# Reshaping a minibinder interface on a Bacteroidota lipocalin

The target is a lipocalin family protein from Bacteroidota, and the sequence used may be a single domain of it.

Target sequence: MKKIIFTVFSICILFSCSNDDESTTTEFDAKQYPQKWQLIEMTGSIANVPPTRGNDMEWQEYYILQSNKTFIKSREVNSEITEATGTYKFITLSDDTYIELLYPSNNILIGNCTAEHKELIRVNTNDKLTGTWAACDGPGLFYQRIE

Starting binder, a helical minibinder of 83 residues: MSEEEREEREEREKRRDMKRVFEYMALEFIEELAEEGKDGEEILEGLKELAKVEGKKLKSPKSKKRGKEASEEFEEKFKKALQ

Backbone model:
């Protein structure tokens, strides 16, 4: 028992340490616009449902943030594209950064737990965003900056 | 990372985001009250009442109510707590 635990622990440490050096090679200028954020992974709201990625996701989606503080959201479902536009701003909630997206009205693209025509998206890093709809049992939505 | 570790991280992040969503709604409400001329004591009292209501558990949109209906219920409850 203790011998097996030590072996597994040691092996995990060695492999983890040696394989992570390149995870930080993508750098985007947070002040450069336009910015394109691609949906790359979806998780279900029900435990034990595995994530989907790429072409296996139920839909394809991106945001474009523009320097004039407007955005475009685009979603493709079965080759049909729906788009919406609105305004955004970065906000701080405690020690976390979020993007507040305001739409002119409710529409089918909005995934939120907040006011009717707003979305909050968490900024994880300069190149990763996470939707907050999962906080109220929506899907987990994970975005990667690609432009 | 194991599947168990992934699920635990996702649960922690969901709880964190739930707190931030609540924080966001409260800050919007504070801003509205300040624009209406309410003073700090009036705002604080309303927030205490909202916290008591939400401390018993927030209603989740998984009750199959549309997001619109859920947001309207939250806003009405919050405003009533401040009457």
């Amino acid at each position: 028992m203790k011998k097996i635990i030590f072996t597994v622990f040691s092996i995990c440490i060695l492999f983890s340490c040696s394989n992570d050096d390149e995870s930080t090679t993508t750098e985007f200028d947070a002040k450069q616009y336009p910015q394109k954020w691609q949906l790359i992974e979806m998780t279900g709201s029900i435990a034990n449902v595995p994530p989907t990625r790429g072409n296996d996701m139920e839909w394809q989606e991106y945001y474009i943030l523009q320097s004039n503080k407007t955005f475009i959201k685009s979603r493709e479902v079965n080759s049909e594209i729906t788009e919406a536009t609105g305004t955004y701003k970065f906000i701080t909630l405690s020690d976390d950064t979020y993007i507040e997206l305001l739409y002119p009205s409710n529409n089918i693209l909005i995934g939120n737990c907040t006011a009717e025509h707003k979305e909050l998206i968490r900024v994880n890093t300069n190149d990763k965003l996470t939707g907050t709809w999962a906080a109220c049992d929506g899907p987990g939505l994970f975005y990667q900056r690609i432009e | 990372m194991s599947e168990e570790e992934r699920e635990e991280r996702e649960e922690r992040e969901k709880r964190r985001d739930m707190k931030r969503v609540f924080e966001y709604m409260a800050l919007e409400f504070i801003e509205e009250l300040a624009e209406e001329g309410k003073d700090g004591e009036e705002i604080l009292e309303g927030l205490k009442e909202l916290a008591k209501v939400e401390g018993k558990k927030l209603k989740s949109p998984k009750s199959k109510k549309r997001g619109k209906e859920a947001s309207e219920e939250f806003e009405e409850k919050f405003k009533k707590a401040l009457q």

The site on the target spans a sheet and its neighboring loops. The strands present hydrophobic Ile91, Leu93 and Leu120 among the polar or charged Asp96, Tyr98, Glu100, Lys118 and Arg122. Nearby lie a loop from Asn112 to Glu116 and a short helical stretch, Ala134 and Ala135, followed by Cys136 and Asp137. The starting binder laid its first helix across this surface.

All structures and binding outcomes described here were computed, and none came from an experiment. Each candidate carried one replacement in the binder and was compared with the current lead, the best design up to that point.

## The sheet-facing helix and the binder's periphery

The first candidate carried Glu32Lys, reversing the charge of a first-helix residue that had no lasting contact with the target. It ranked about the same as the starting design, which remained the lead. The modelled pose shifted, but the lysine found no partner either, probably leaving its charge little to act on.

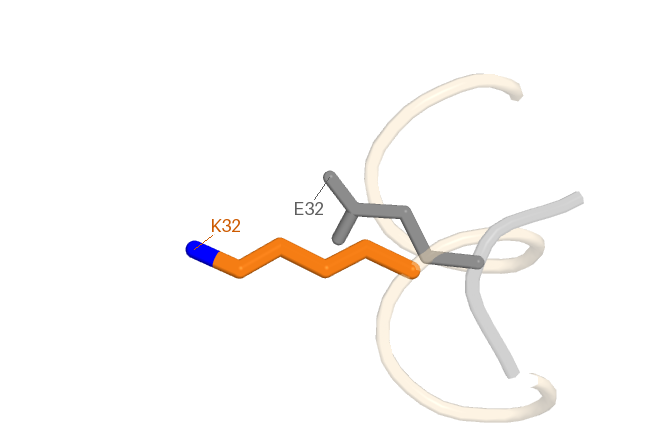
Glu32Lys, with no target residue near enough to draw; close-ups show the old side chain in gray, the new one in orange and target residues in blue. Throughout, dashed lines are the polar contacts of just the one model drawn; the description keeps to bonds found in a majority of the models.

Tyr24Gly removed a side chain that rested against the target's Ile91, Leu93, Glu100, Thr114 and Leu120 and hydrogen-bonded to Glu100 and Lys118. Computed binding went down. Glycine only grazed Leu93, and in the shifted pose the binder's Glu23 lost its hold on that residue too. The likely cost was an uncovered hydrophobic patch, perhaps compounded by glycine's tendency to loosen helices.

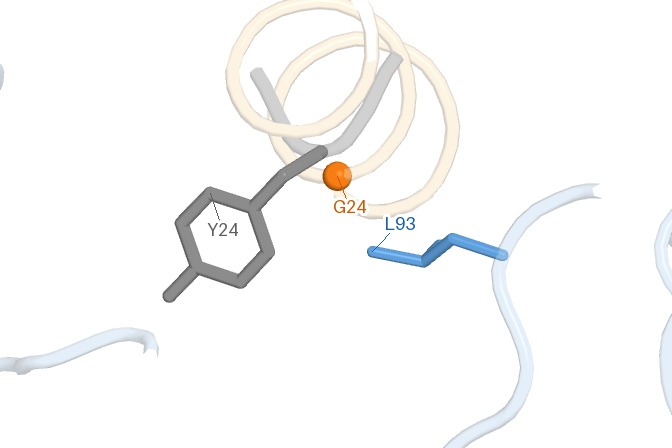
Tyr24Gly beside target Leu93, with the old binder laid onto the new pose.

Tyr24Lys exchanged the same ring, with its packing and its bonds to target Glu100 and Lys118, for a flexible, positively charged chain. This candidate ranked far worse. It could not be placed on the target with confidence, so no new contacts could be assigned. Lysine might in principle pair with Glu100, but it would plausibly cover the leucines poorly and bring its charge near Lys118.

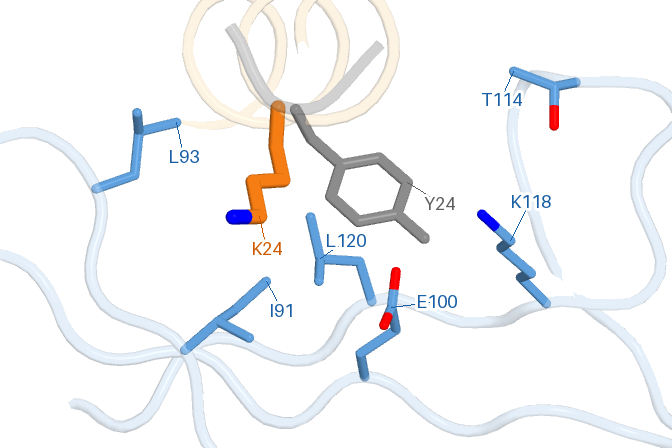
Lys in place of Tyr24, shown with target Ile91, Leu93, Glu100, Thr114, Lys118 and Leu120.

In the third helix, Lys68Arg altered a residue with no regular partner on the target. Computed binding was essentially unchanged. Arginine also stayed unengaged, although the pose moved and the binder's Met18 left target Ala135. Keeping the same charge at a position outside the interface apparently mattered little.

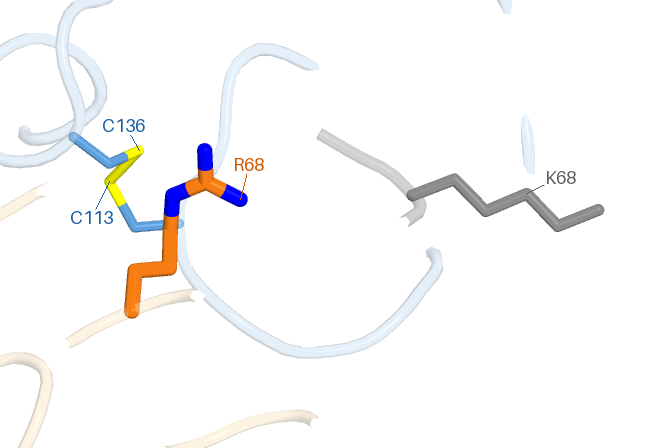
Lys68Arg with target Cys113 and Cys136, the old binder laid onto the new pose.

Tyr24Asn put a short amide where the tyrosine had spanned the target's Ile91, Leu93 and Leu120 and reached Glu100. The result was expected to be a much weaker binder, and its position on the target was too uncertain to interpret. Asparagine can form hydrogen bonds, but that ability presumably could not substitute for a broad packing surface.

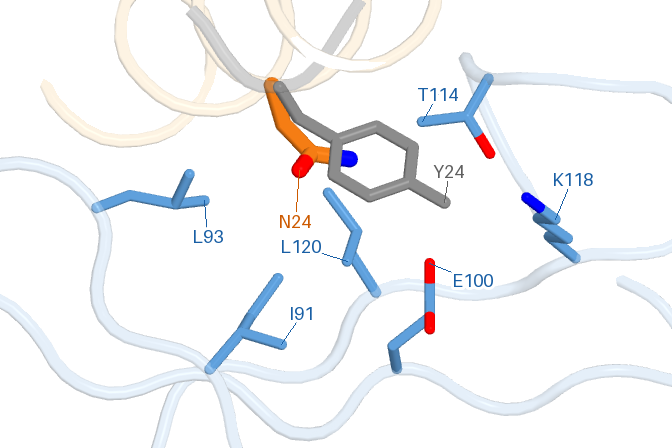
Tyr24Asn laid onto the earlier design's pose, among target Ile91, Leu93, Glu100, Thr114, Lys118 and Leu120.

With Tyr24Thr, the ring covering that same patch gave way to a small, branched side chain bearing a hydroxyl. The candidate ranked worse, and the starting design stayed in the lead. Threonine reached only target Leu120. The pose shifted, breaking the salt bridge from the binder's Glu13 to target Arg122 and the hydrogen bond from its Arg20 to the Leu93 backbone. Threonine was probably too short to fill the space.

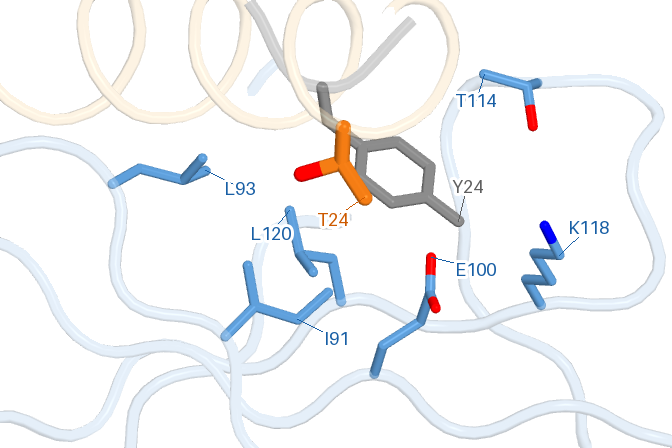
Tyr24Thr amid target Ile91, Leu93, Glu100, Thr114, Lys118 and Leu120.

Toward the start of the first helix, Glu10Arg reversed a negative charge that sat close to the target's Glu41. Computed binding went up, and this candidate became the current lead. In an adjusted pose, Arg10 formed a salt bridge with Glu41 and lay against target Thr43 and Phe142, while the binder's Glu13 gained packing against Arg122. Turning a repulsion into an attraction was the likely benefit.

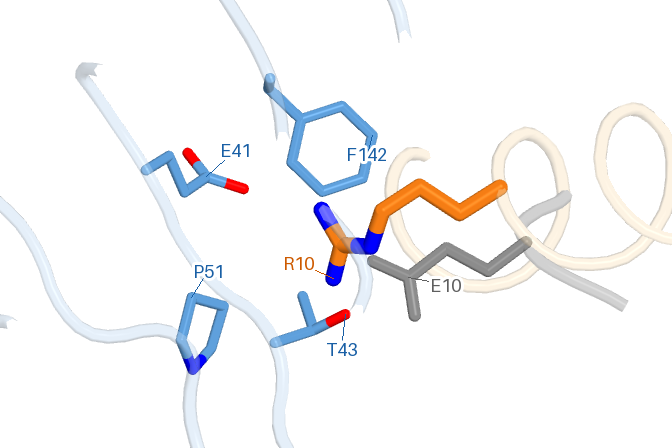
Glu10Arg near target Glu41, Thr43, Pro51 and Phe142.

On that new lead, Tyr24His placed a smaller ring where tyrosine had packed on the hydrophobic patch and bonded to target Glu100 and Lys118. It ranked better and became the current lead. Histidine kept the packing on Ile91, Leu93, Glu100 and Leu120 and the hydrogen bond to Glu100, but gave up Thr114 and Lys118.

The binder also resettled. Its Lys14 reached target Ala135, Met18 reached Cys136 and Arg20 bonded to Tyr98, while Arg10 lost its new salt bridge. Taken together, the replacements at position 24 suggested a need for a flat aromatic ring, with the more compact one perhaps letting the rest of the helix seat better.

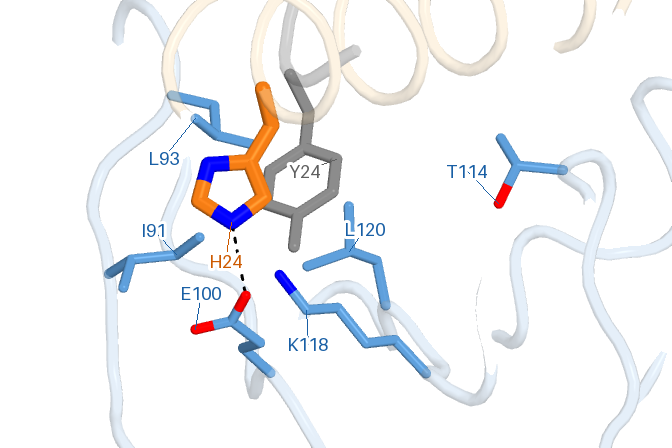
Tyr24His with target Ile91, Leu93, Glu100, Thr114, Lys118 and Leu120.

## The hydrophobic middle of the first helix

Met18Gln introduced a polar side chain of similar length where methionine nestled against the target's Cys113, Ala135 and Cys136. Computed binding fell sharply. Glutamine still touched Ala135 and hydrogen-bonded to its backbone, but it left both cysteines, and the pose shifted. Even the return of the salt bridge between the binder's Arg10 and target Glu41 did not compensate. This nonpolar nook seemed to reward hydrophobic packing more than an added hydrogen bond.

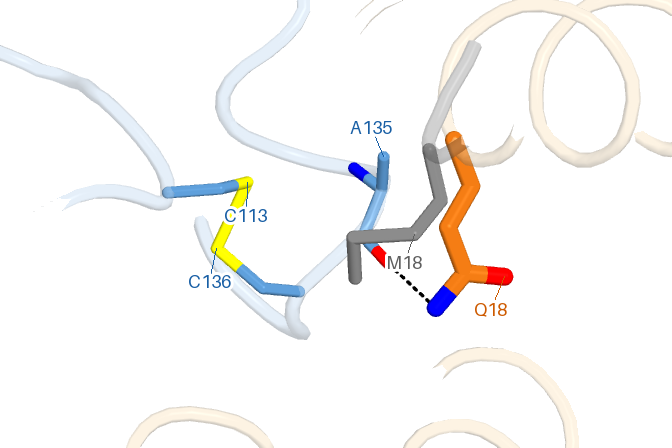
Met18Gln beside target Cys113, Ala135 and Cys136.

Val21Ile added a methylene group to a residue that, in the current lead, leaned on target Leu120. This candidate was expected to be a stronger binder and was carried forward. Isoleucine touched the same leucine, while the binder's Phe22 left Thr114 and its Lys57 lost hydrogen bonds to Asn112 and the Thr114 backbone. The contacts alone did not explain the gain, though a snugger hydrophobic fit was plausible.

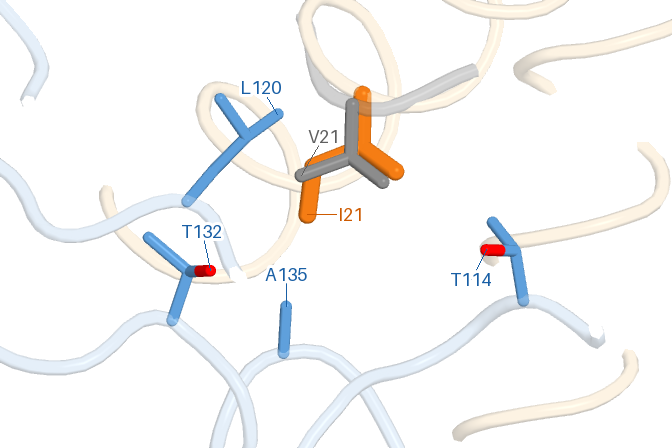
Val21Ile with target Thr114, Leu120, Thr132 and Ala135.

## The target's loops and the rim near Arg122

In the second helix, Lys57Ser shortened a side chain that lay along the target's Cys113 and Thr114. The candidate ranked worse. Serine touched Ala115 instead and the pose moved, costing the backbone hydrogen bonds from the binder's Lys59 and Ser60 to target Asp137, along with His24's packing on Glu100. Lysine's long hydrocarbon stem may have helped hold this part of the binder against the loops.

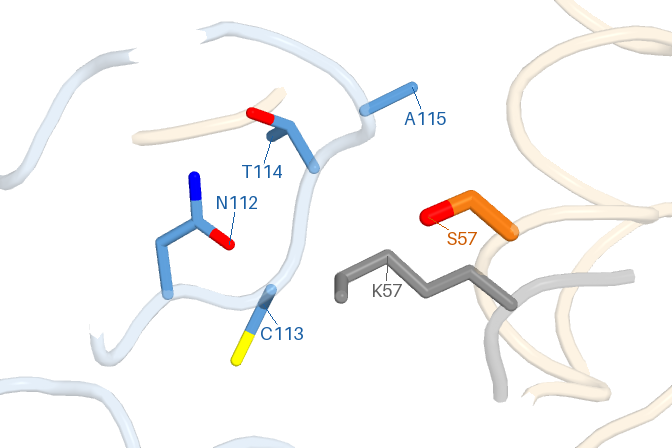
Lys57Ser next to target Asn112, Cys113, Thr114 and Ala115.

Glu13Asp kept the negative charge but trimmed a first-helix residue that by then only brushed target Arg122. Computed binding went down. Aspartate made no persistent contact, and the binder's backbone bonds to Asp137 disappeared here too, although its Arg66 gained a salt bridge to that residue. So faint an original contact hardly accounted for the decline; aspartate's poorer fit in helices may have contributed.

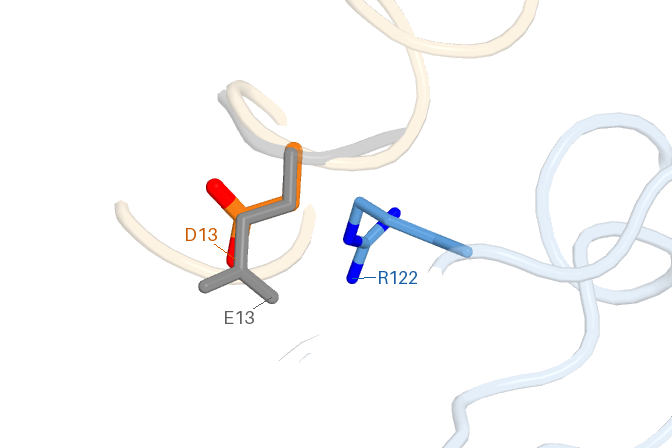
Glu13Asp near target Arg122.

Ser63His enlarged a third-helix residue that packed against the target's Cys136 and hydrogen-bonded to Asp137. It ranked far worse than the current lead. Histidine nevertheless packed on both residues, kept a bond to Asp137 and added bonds to the backbone of each. Across the interface, the binder's Arg20 lost its packing on Asp96 and its bond to Tyr98. The ring may have been too bulky for a close approach that suited serine, so extra local contacts were a poor guide.

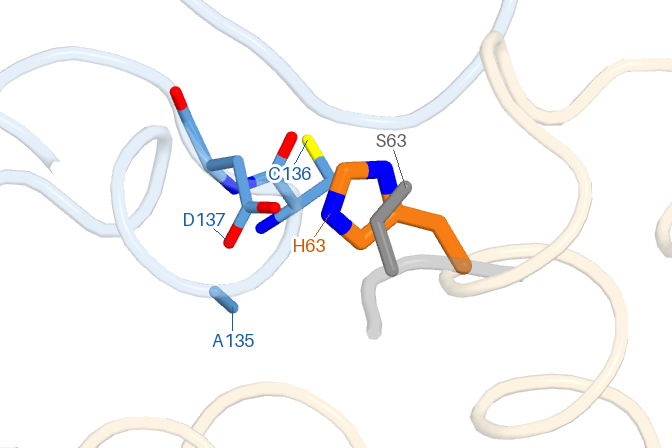
Ser63His against target Ala135, Cys136 and Asp137.

## The acidic edge around Asp96

Arg20His replaced a side chain that stretched over the target's Leu93, Asp96 and Tyr98, making a salt bridge to Asp96 and a hydrogen bond to Tyr98. The candidate was expected to be a much weaker binder. Histidine retained the packing, but offered Asp96 only a hydrogen bond and no longer bonded to Tyr98. The binder's Arg16 picked up a salt bridge to Asp96 without rescuing the design, and the backbone bonds to Asp137 were lost. Arginine's reach and charge both probably mattered.

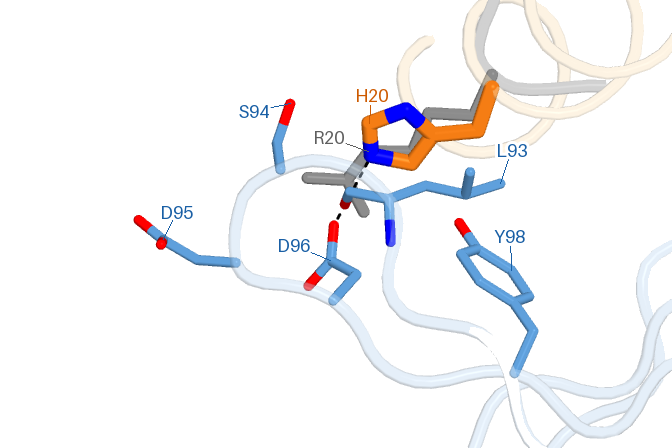
Arg20His with target Leu93, Ser94, Asp95, Asp96 and Tyr98.

Arg20Glu reversed the charge of that same partner of target Asp96 and Tyr98. Computed binding dropped, and the lead was kept. Glutamate packed on Leu93 and hydrogen-bonded to Ser94 and Tyr98, but brought a like charge close to Asp96, which again paired with the binder's Arg16. Charge alone could not explain why histidine had fared worse still. Glutamate's flexibility, its bond to Tyr98 and the survival of the backbone bonds to Asp137 may have softened the loss.

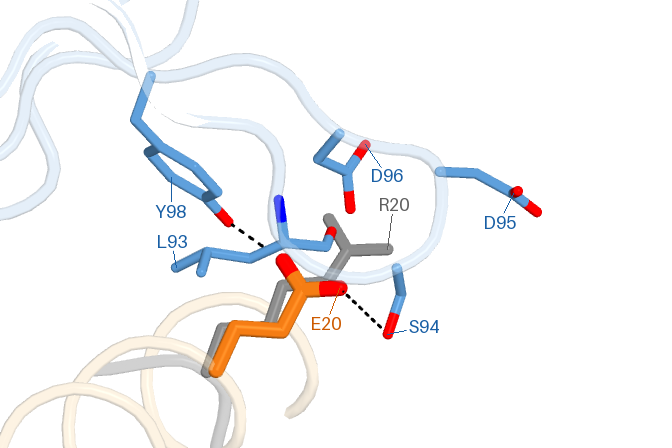
Arg20Glu with target Leu93, Ser94, Asp95, Asp96 and Tyr98.

## The flanks of the first helix and the Thr114 loop

Glu28Ala removed a charge that formed a salt bridge with the target's Lys118 while lying near its Glu100 and Glu116. The ranking held about level, and the replacement was not adopted. Alanine had no stable contact with the target. Attraction and repulsion had probably been close to cancelling, so removing both made little difference.

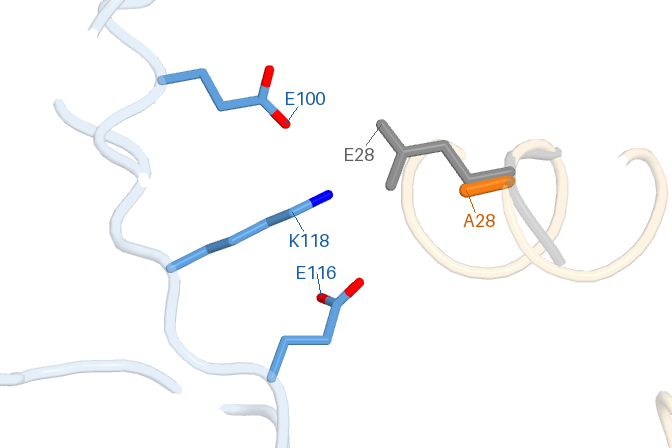
Glu28Ala facing target Glu100, Glu116 and Lys118.

Lys14Arg exchanged one long, basic side chain for another where the binder rested on target Ala134 and Ala135. This candidate was expected to bind about as well as the current lead, which stayed in place. Arginine covered the same alanines, though the binder's Ile21 left Leu120 and its Leu58 left Cys136. Either side chain's stem seemed adequate for this shallow contact.

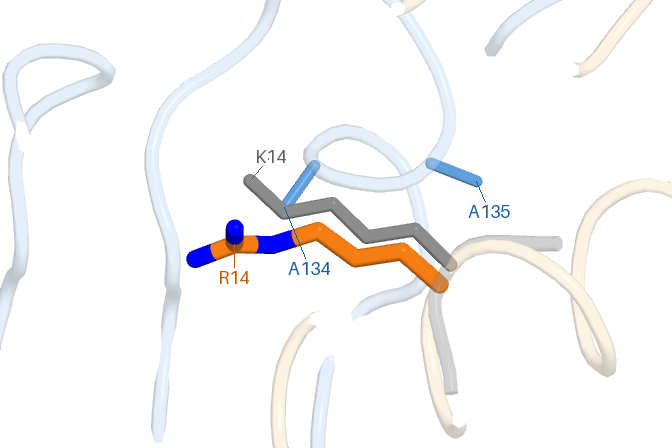
Lys14Arg over target Ala134 and Ala135.

Glu28Arg put a positive charge where glutamate had paired with target Lys118, close to the acidic Glu100 and Glu116. Computed binding went down. Arginine engaged neither acidic residue, and the binder lost the packing of His24 on Glu100 and Leu58 on Cys136, as well as Lys59's backbone bond to Asp137. Since alanine had been tolerated, the missing salt bridge was an unlikely cause; added bulk or a positive charge near Lys118 was more plausible.

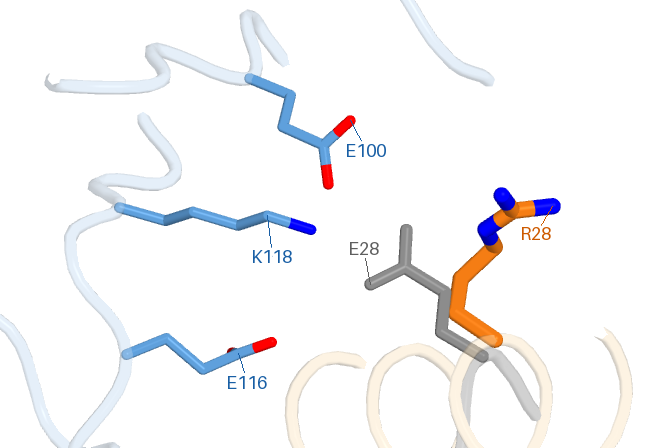
Glu28Arg facing target Glu100, Glu116 and Lys118.

Lys57Gln placed a neutral, moderately long side chain where lysine ran along the target's Cys113 and Thr114. It ranked worse and was set aside. Like serine, glutamine moved to Ala115, the pose shifted, and the backbone bonds from the binder's Lys59 and Ser60 to Asp137 were lost. The similar results suggested that lysine's full length, its charge or both helped maintain the arrangement.

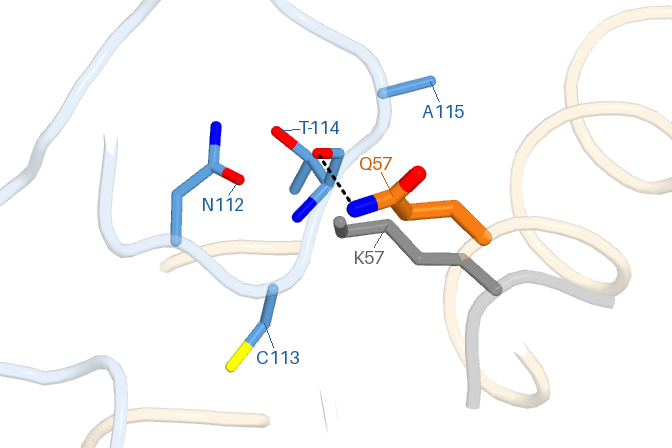
Lys57Gln next to target Asn112, Cys113, Thr114 and Ala115.

## What this target wants from a binder

The best design overall combined Glu10Arg/Val21Ile/Tyr24His. It ranked far better than the starting binder, and its interface was predicted with confidence.

Final sequence: MSEEEREERREREKRRDMKRIFEHMALEFIEELAEEGKDGEEILEGLKELAKVEGKKLKSPKSKKRGKEASEEFEEKFKKALQ

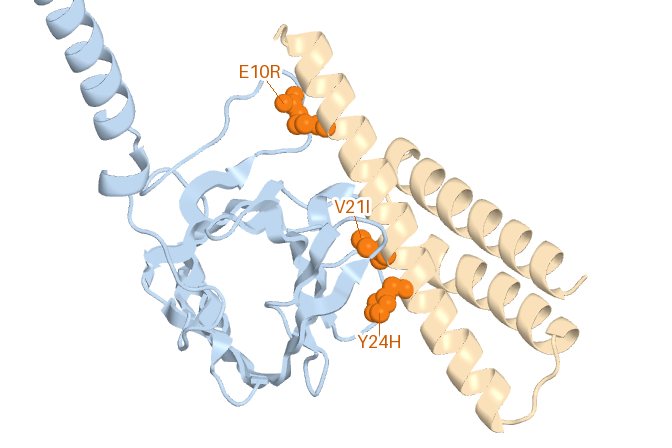
The final complex, with the target in pale blue, the binder in pale orange and the side chains that differ from the start as orange spheres.

The predictions favored an interface carried by binder positions 18, 20, 21 and 24. Position 24 suited an aromatic ring, histidine best among those tried, covering target Ile91, Leu93 and Leu120 and bonding to Glu100. Position 21 preferred isoleucine to valine against Leu120, and position 18 suited hydrophobic methionine beside Cys113, Ala135 and Cys136. Position 20 called for arginine's long, positive side chain at Asp96 and Tyr98. The binder's Asp17 also engaged Tyr98 and Arg122, but was never varied.

Around that core, the predictions favored lysine at position 57 along the Thr114 loop, a small serine at 63, and backbone bonds from residues 59 and 60 to target Asp137. Glutamate was preferred to aspartate at 13. Arginine was preferred to glutamate at 10, although its salt bridge to target Glu41 did not persist. Positions 14, 32 and 68 tolerated the replacements tried, and 28 tolerated alanine.

By the same predictions, a design should avoid small or non-aromatic residues at 24, a polar amide at 18, the loss of arginine at 20, a shorter neutral side chain at 57, a bulky ring at 63 and arginine at 28.